User: What chemical problem does a binder face on the retroviral-like aspartic protease from Thermofilum?

The target sequence: MVRVEKEIRIHKGGKVVRARALFDTGSRGSYFSDKLAEKIGYEPYDVAREVGLAVEGKTARVIGRTAVFIEVDGYLLPEEETIGVVEGLRVDAIIGLNLMEKYGIYVEGDELKFKEIPPSSAII

The starting 80-residue minibinder: SLSKEFKENAKRFYGNDRFFGKLPKEQRDLFKQFFKELMKAKSVKELEKIKEKYAKKIDPKYSNTIDAIFYWFKEKLEAQ

Here is the predicted structure of the unmutated complex.
Amino acid sequence: MVRVEKEIRIHKGGKVVRARALFDTGSRGSYFSDKLAEKIGYEPYDVAREVGLAVEGKTARVIGRTAVFIEVDGYLLPEEETIGVVEGLRVDAIIGLNLMEKYGIYVEGDELKFKEIPPSSAII
Amino acid sequence: SLSKEFKENAKRFYGNDRFFGKLPKEQRDLFKQFFKELMKAKSVKELEKIKEKYAKKIDPKYSNTIDAIFYWFKEKLEAQ
Repeated sequence: MVRVEKEIRIHKGGKVVRARALFDTGSRGSYFSDKLAEKIGYEPYDVAREVGLAVEGKTARVIGRTAVFIEVDGYLLPEEETIGVVEGLRVDAIIGLNLMEKYGIYVEGDELKFKEIPPSSAII
Repeated sequence: SLSKEFKENAKRFYGNDRFFGKLPKEQRDLFKQFFKELMKAKSVKELEKIKEKYAKKIDPKYSNTIDAIFYWFKEKLEAQ
């Protein structure tokens, strides 16, 4: 289990919101706090859902979702992501294994790195 | 003007076949041209004109992607 906190930028509907994110390979999913999600805008669920959060060693209540683009270290992650909103989350955001594996993000020391991505194709 | 580091990050974004390989060829080609024009822009006004041009051509279901790319470029250009 590896954890590091870094600032991210969250893009939705022309807004750019800065947040501190915990990058945590022990979390299968990615989540925003309800406080952060209020700044961004989110769609509430009619009925909250429960998920396990390994970083807390307990369940959490997912009360809604939001679709955003996430920027990490100046790199805009290229797909819109649907992020669960967790009531009372103690960090602004968790970037879990689902996104870290998808985008090749890993921790080395206290730094975030991207696995080698092929150089820009000559077709561009 | 946009920094060398940012231009490399932008090339990684649109050079990522995992994400753009899912698009129909016409839409993928339009996004490539969009990025190429954005890379050359020297002002926010130029970015806005380029966005308007490509928003008319690219399928509206990608409008959130167009907006995210535009604001990403705008933020980096303004930070100069």

Model: It must cover strands and loops where greasy side chains lie among charged ones and exposed backbone. In the starting model, the binder's first helix meets the target's Tyr75 to Pro78, while its fourth meets target Phe69, Arg9 and Glu71. All structures and outcomes here are computed, and only experiments could confirm them.

User: Is N16H/F19Q/A68H enhancing, neutral or detrimental for affinity?

Model: Strongly detrimental, the prediction says. Originally, binder Phe19 rests against target Pro78 and Tyr103, Ala68 meets target Phe69, and Asn16 has no stable partner. The candidate cannot be placed reliably, and no single substitution can be blamed.

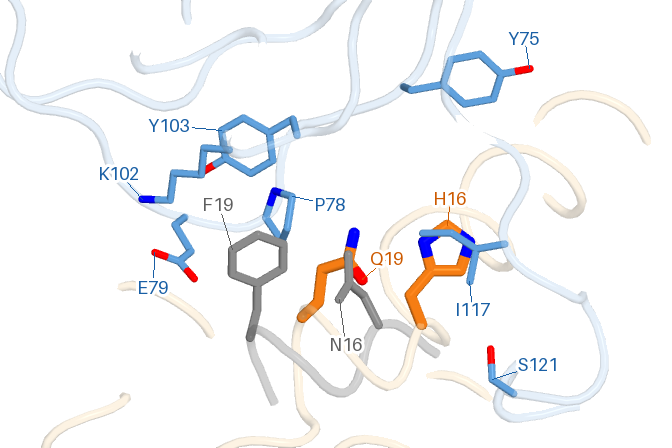
F19Q and N16H near target Pro78, Tyr103 and Ile117, with old side chains gray, new ones orange and target residues blue. Only one of the repeated predictions is pictured each time, with dashes for its possible hydrogen bonds; a bond that most other predictions lack is treated as absent in the text.

User: Would A68L make the binder hold on more firmly?

Model: No, it is predicted to hold far less firmly. Binder Ala68, in the fourth helix, lies against target Phe69, and with leucine no dependable arrangement emerges. The space probably fits a methyl group but little more.

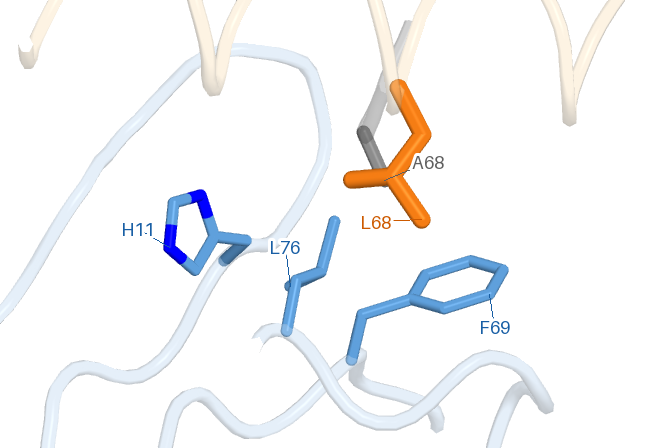
A68L beside target His11, Phe69 and Leu76.

User: What does R12K/K32S/E75F do to affinity?

Model: It reduces predicted affinity. Binder Phe75 still touches target Arg9 but cannot form glutamate's salt bridge, and Lys12 loses arginine's contact with target Tyr75. Ser32 gains a hydrogen bond to the backbone of target Ile123, while the binder shifts and its Phe19 leaves target Tyr103. Any of these substitutions could contribute.

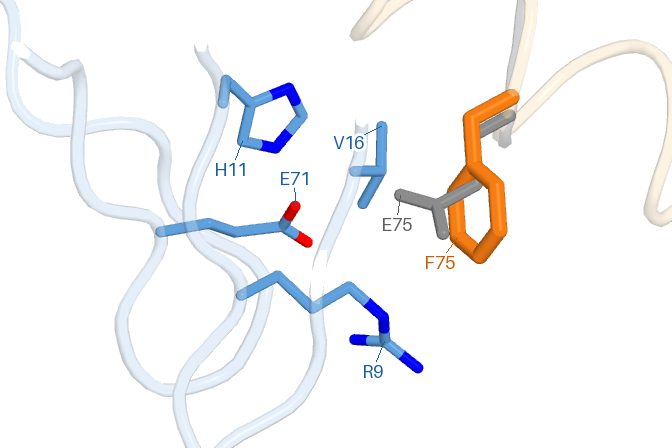
E75F with target Arg9, His11, Val16 and Glu71.

User: Does E75K gain or lose affinity compared with the running best?

Model: It loses a great deal of computed affinity, and its placement becomes uncertain. Binder Glu75 pairs with target Arg9, though it also lies near target Glu71. Lysine probably turns that attraction to Arg9 into repulsion.

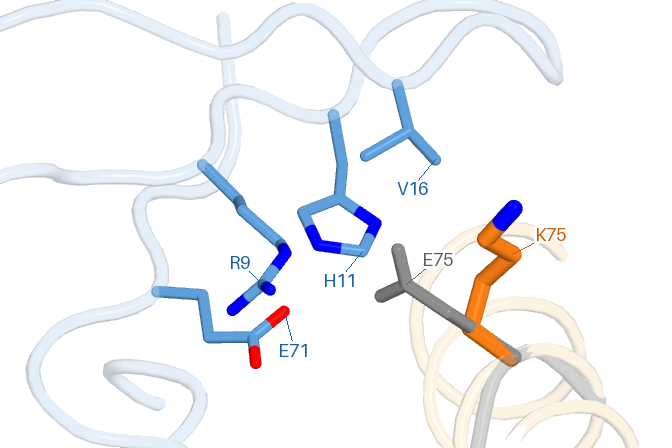
E75K laid onto the earlier pose, near target Arg9 and Glu71.

User: Would A68P make binding worse or better?

Model: Worse, in the model. Binder Pro68 keeps alanine's contact with target Phe69, so contacts don't explain the drop. Proline lacks a backbone amide hydrogen and may distort the helix.

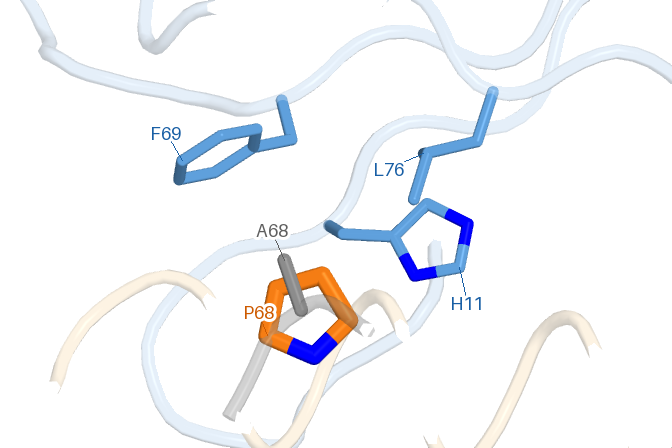
A68P beside target His11, Phe69 and Leu76.

User: How would K36G change the interaction?

Model: It likely wouldn't change predicted binding. Binder Lys36, in the second helix, has no lasting target contact, and glycine only grazes target Ile124. The starting design remains the running best.

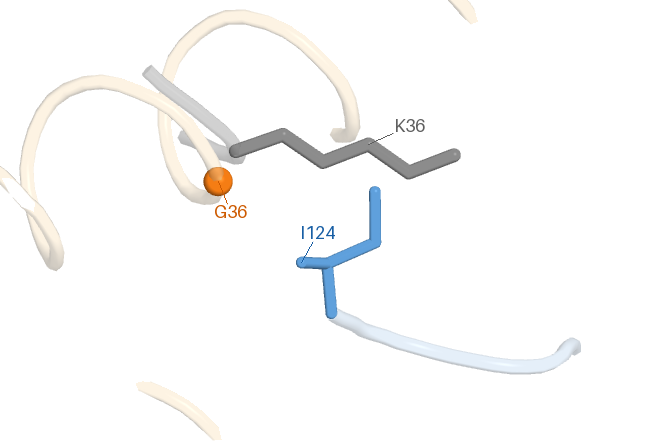
K36G near target Ile124.

User: How would you classify the effect of E5M?

Model: Enhancing, by prediction, so it becomes the running best. Neither residue at this first-helix position touches the target steadily, so the benefit seems indirect. Binder Asn9 gains a hydrogen bond to the backbone of target Leu76, Phe13 reaches target Tyr103 and Tyr71 reaches target Gly13, although Trp72 leaves target Tyr75.

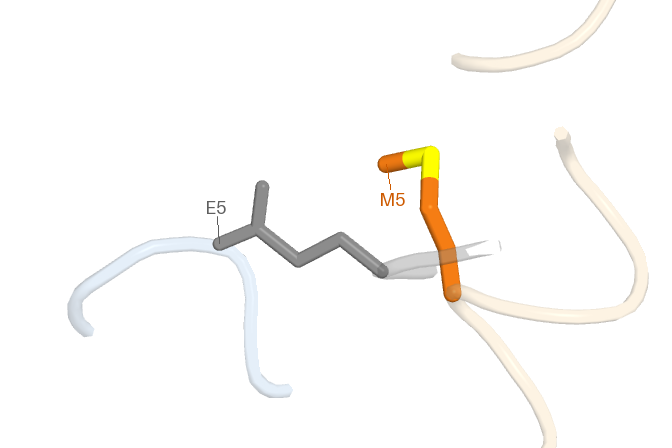
E5M, with no target residue close enough to draw.

User: Would R18M/F19Q/W72F give a firmer hold?

Model: No, a much looser one is expected. Binder Met18 loses arginine's light touch on target Lys102, and Gln19 gives up target Pro78 for a brush with Glu79. Phe72 stays against target Glu71 and Leu76 but lacks tryptophan's hydrogen bond to the Gly74 backbone. Binder Lys22 also loses its salt bridge to target Glu79. The causes cannot be separated.

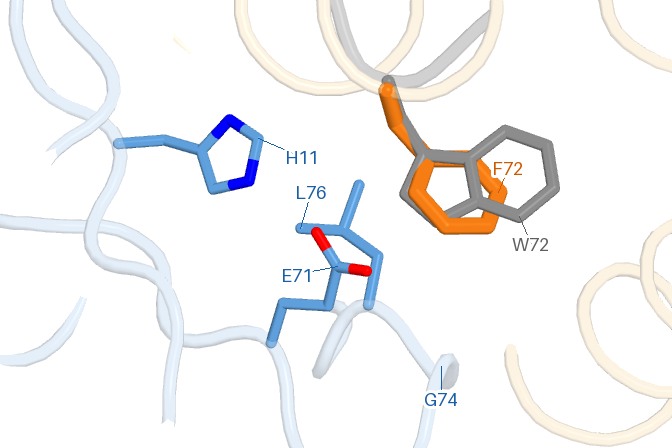
W72F with target His11, Glu71, Gly74 and Leu76.

User: What does A68G do to affinity?

Model: It lowers predicted affinity. Binder Gly68 only skims target Phe69 and Leu76, whereas alanine sits snugly against Phe69. Given the leucine and proline results, this position seems to need a small side chain that also favors a helix.

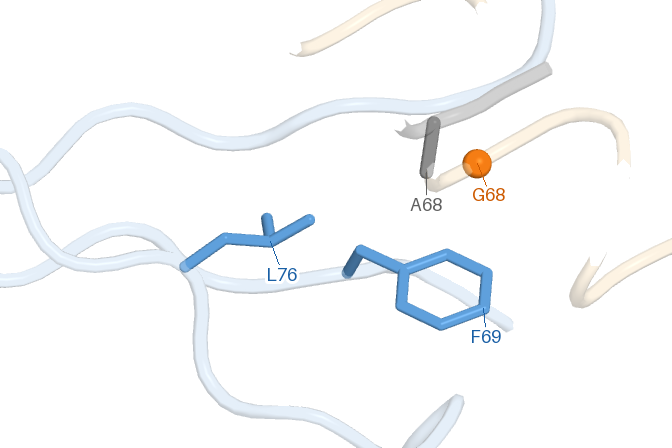
A68G beside target Phe69 and Leu76.

User: Does W72H gain or lose affinity?

Model: It loses affinity in the model. Binder His72 keeps contact with target Leu76 and hydrogen-bonds to Glu71, but drops the bond to the Gly74 backbone. The smaller ring may not reach that far.

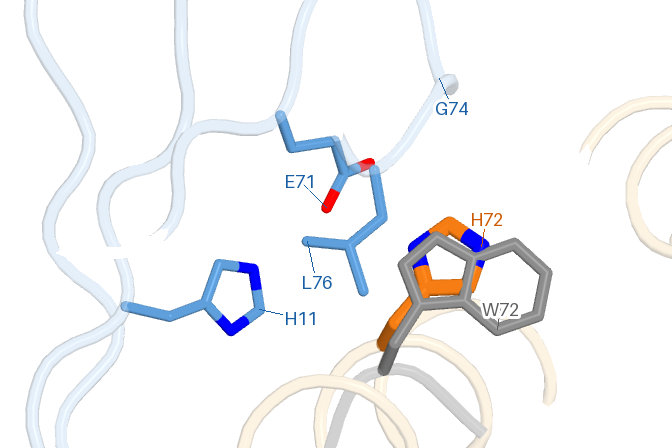
W72H with target His11, Glu71, Gly74 and Leu76.

User: Would F20K be worse or better for binding?

Model: Worse, as computed. Binder Phe20, in a loop, leans on target Ile123, while lysine finds no partner. Binder Arg12 and Phe13 also leave target Tyr75, and the Lys22 salt bridge goes. New contacts from binder Met5 and Glu8 apparently don't compensate.

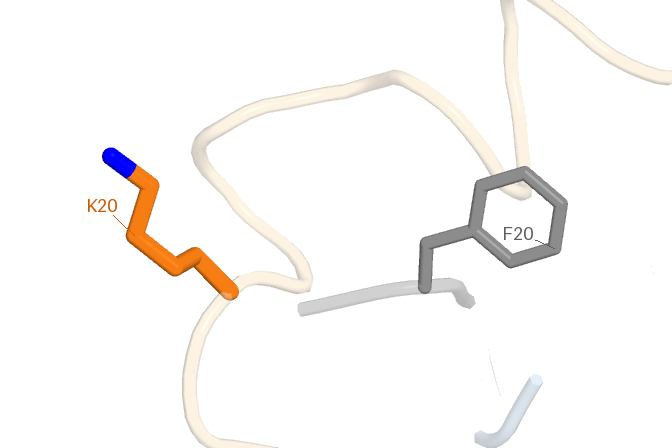
F20K with the old binder laid onto the new pose and no target residue close enough to draw.

User: How would W72R change the interaction?

Model: It is predicted to weaken it greatly. Binder Arg72 forms a salt bridge with target Glu71 and touches His11, but abandons Leu76 and Gly74 and sits near the positive Arg9. Binder Lys76 loses its own bridge to Glu71, so arginine may merely replace one ion pair with another while sacrificing the ring's contacts.

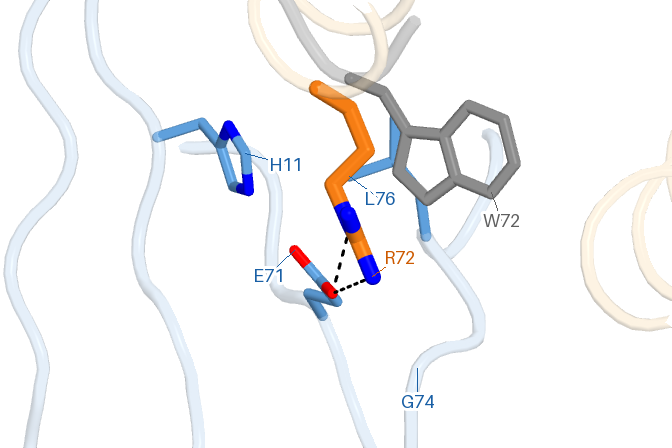
W72R with target His11, Glu71, Gly74 and Leu76.

User: Is W72Y enhancing, neutral or detrimental?

Model: Enhancing, the prediction says, and it joins E5M in the running best. Binder Tyr72 retains target Glu71, Leu76 and the hydrogen bond to the Gly74 backbone, and also nestles against Gly74. An aromatic ring with a suitably placed donor seems to suit this spot. Elsewhere, binder Met5 reaches target Gly74 and Glu8 hydrogen-bonds to target Tyr75, while Arg12 and Tyr71 each lose a contact.

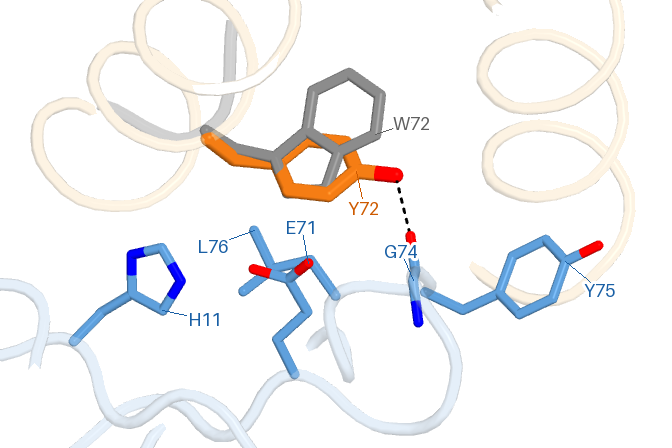
W72Y with target Glu71, Gly74, Tyr75 and Leu76.

User: Would G15I make the binder hold more firmly?

Model: No, less firmly in the model. Binder Gly15, ending the first helix, hydrogen-bonds through its backbone to target Ser121. Isoleucine loses that bond and only brushes target Ile124, and binder Glu8 loses its bond to target Tyr75. A branched side chain may disfavor the backbone shape needed here.

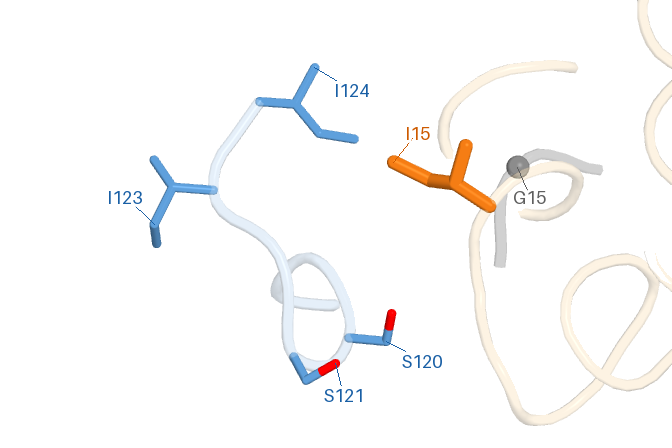
G15I near target Ser120, Ser121, Ile123 and Ile124.

User: What does Y14F do to affinity?

Model: It reduces computed affinity. Binder Tyr14 hydrogen-bonds to the backbone of target Leu76 and lies against Pro78. Phenylalanine keeps neither contact, suggesting that the hydroxyl holds the ring in place.

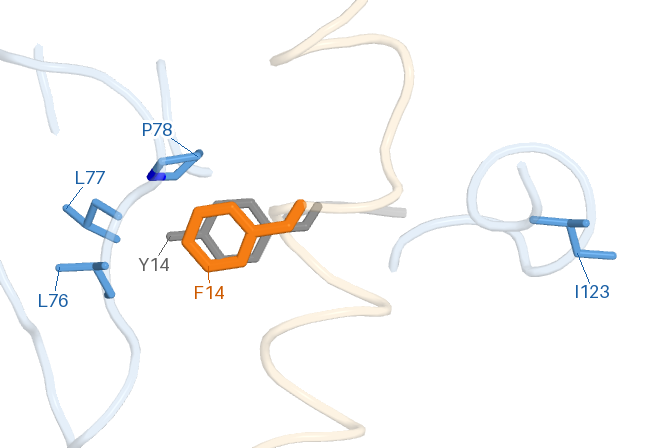
Y14F beside target Leu76, Leu77, Pro78 and Ile123.

User: Does A10F/Y14F/I50L gain or lose affinity?

Model: It gains predicted affinity and becomes the running best. Binder Phe14 again lacks the hydrogen bond, but now settles against target Leu76, Leu77 and Pro78. Phe10 loses alanine's contact with target Ile124, and position 50, in the third helix, stays clear of the target. Binder Arg12 and Arg18 gain hydrogen bonds to the backbone of target Phe114 and Pro119, respectively. Since Y14F alone does worse, A10F, I50L or both may reposition the ring from within the binder.

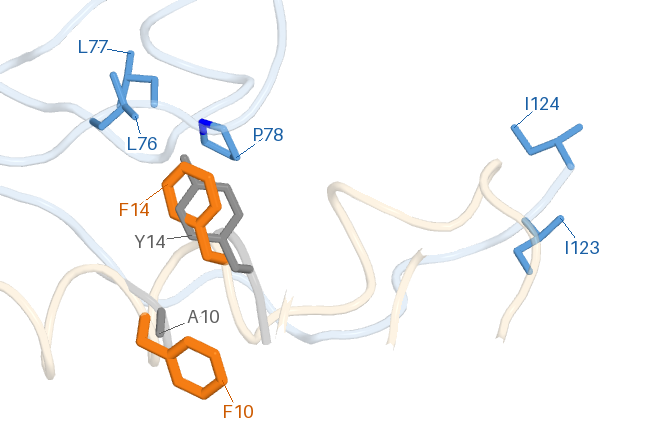
Y14F and A10F near target Leu76, Leu77, Pro78 and Ile124.

User: Would F13P make binding worse or better?

Model: Far worse, by prediction. Binder Phe13 touches target Tyr75, Leu77, Pro78, Tyr103 and Phe114, whereas proline reaches only Ile117. The binder shifts, and its Met5 and Glu8 leave target Tyr75. Proline probably both empties a hydrophobic patch and disturbs the first helix.

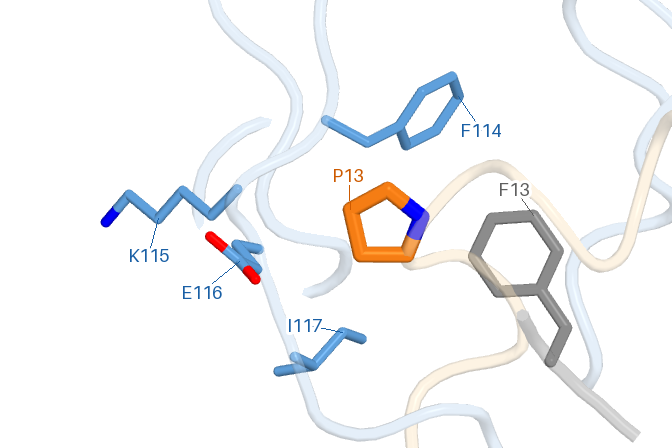
F13P with the old binder laid onto the new pose, near target Phe114, Lys115, Glu116 and Ile117.

User: Which design is best overall?

Model: The one carrying E5M/A10F/Y14F/I50L/W72Y, which is predicted to bind far better than the start, with a confidently modelled interface.

Its sequence: SLSKMFKENFKRFFGNDRFFGKLPKEQRDLFKQFFKELMKAKSVKELEKLKEKYAKKIDPKYSNTIDAIFYYFKEKLEAQ

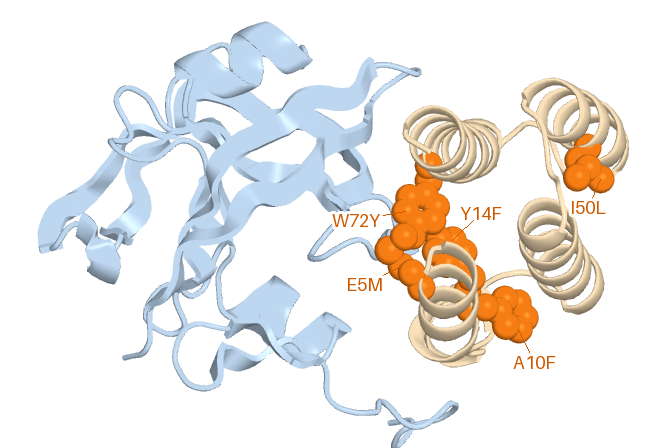
The whole final complex, target pale blue and binder pale orange, with side chains that differ from the start as orange spheres.

User: What does this target want from a binder?

Model: The predictions favor an aromatic cluster, binder Phe13, Phe14, Phe19 and Phe20, around target Pro78 and its hydrophobic neighbors. Phe14 helps only in company with the substitutions at 10 and 50, and tyrosine does better without them. Methionine is favored at binder position 5 and glycine at 15, while Arg12, Asn16 and Arg18 hydrogen-bond to target backbone between Phe114 and Pro119.

On the binder's fourth helix, the predictions favor alanine at 68 against target Phe69, tyrosine at 72 to cover target Leu76 and bond to Gly74, and glutamate at 75 opposite target Arg9. They disfavor proline at binder positions 13 and 68, leucine or glycine at 68, isoleucine at 15, histidine at 72, and positive charge at 20, 72 or 75.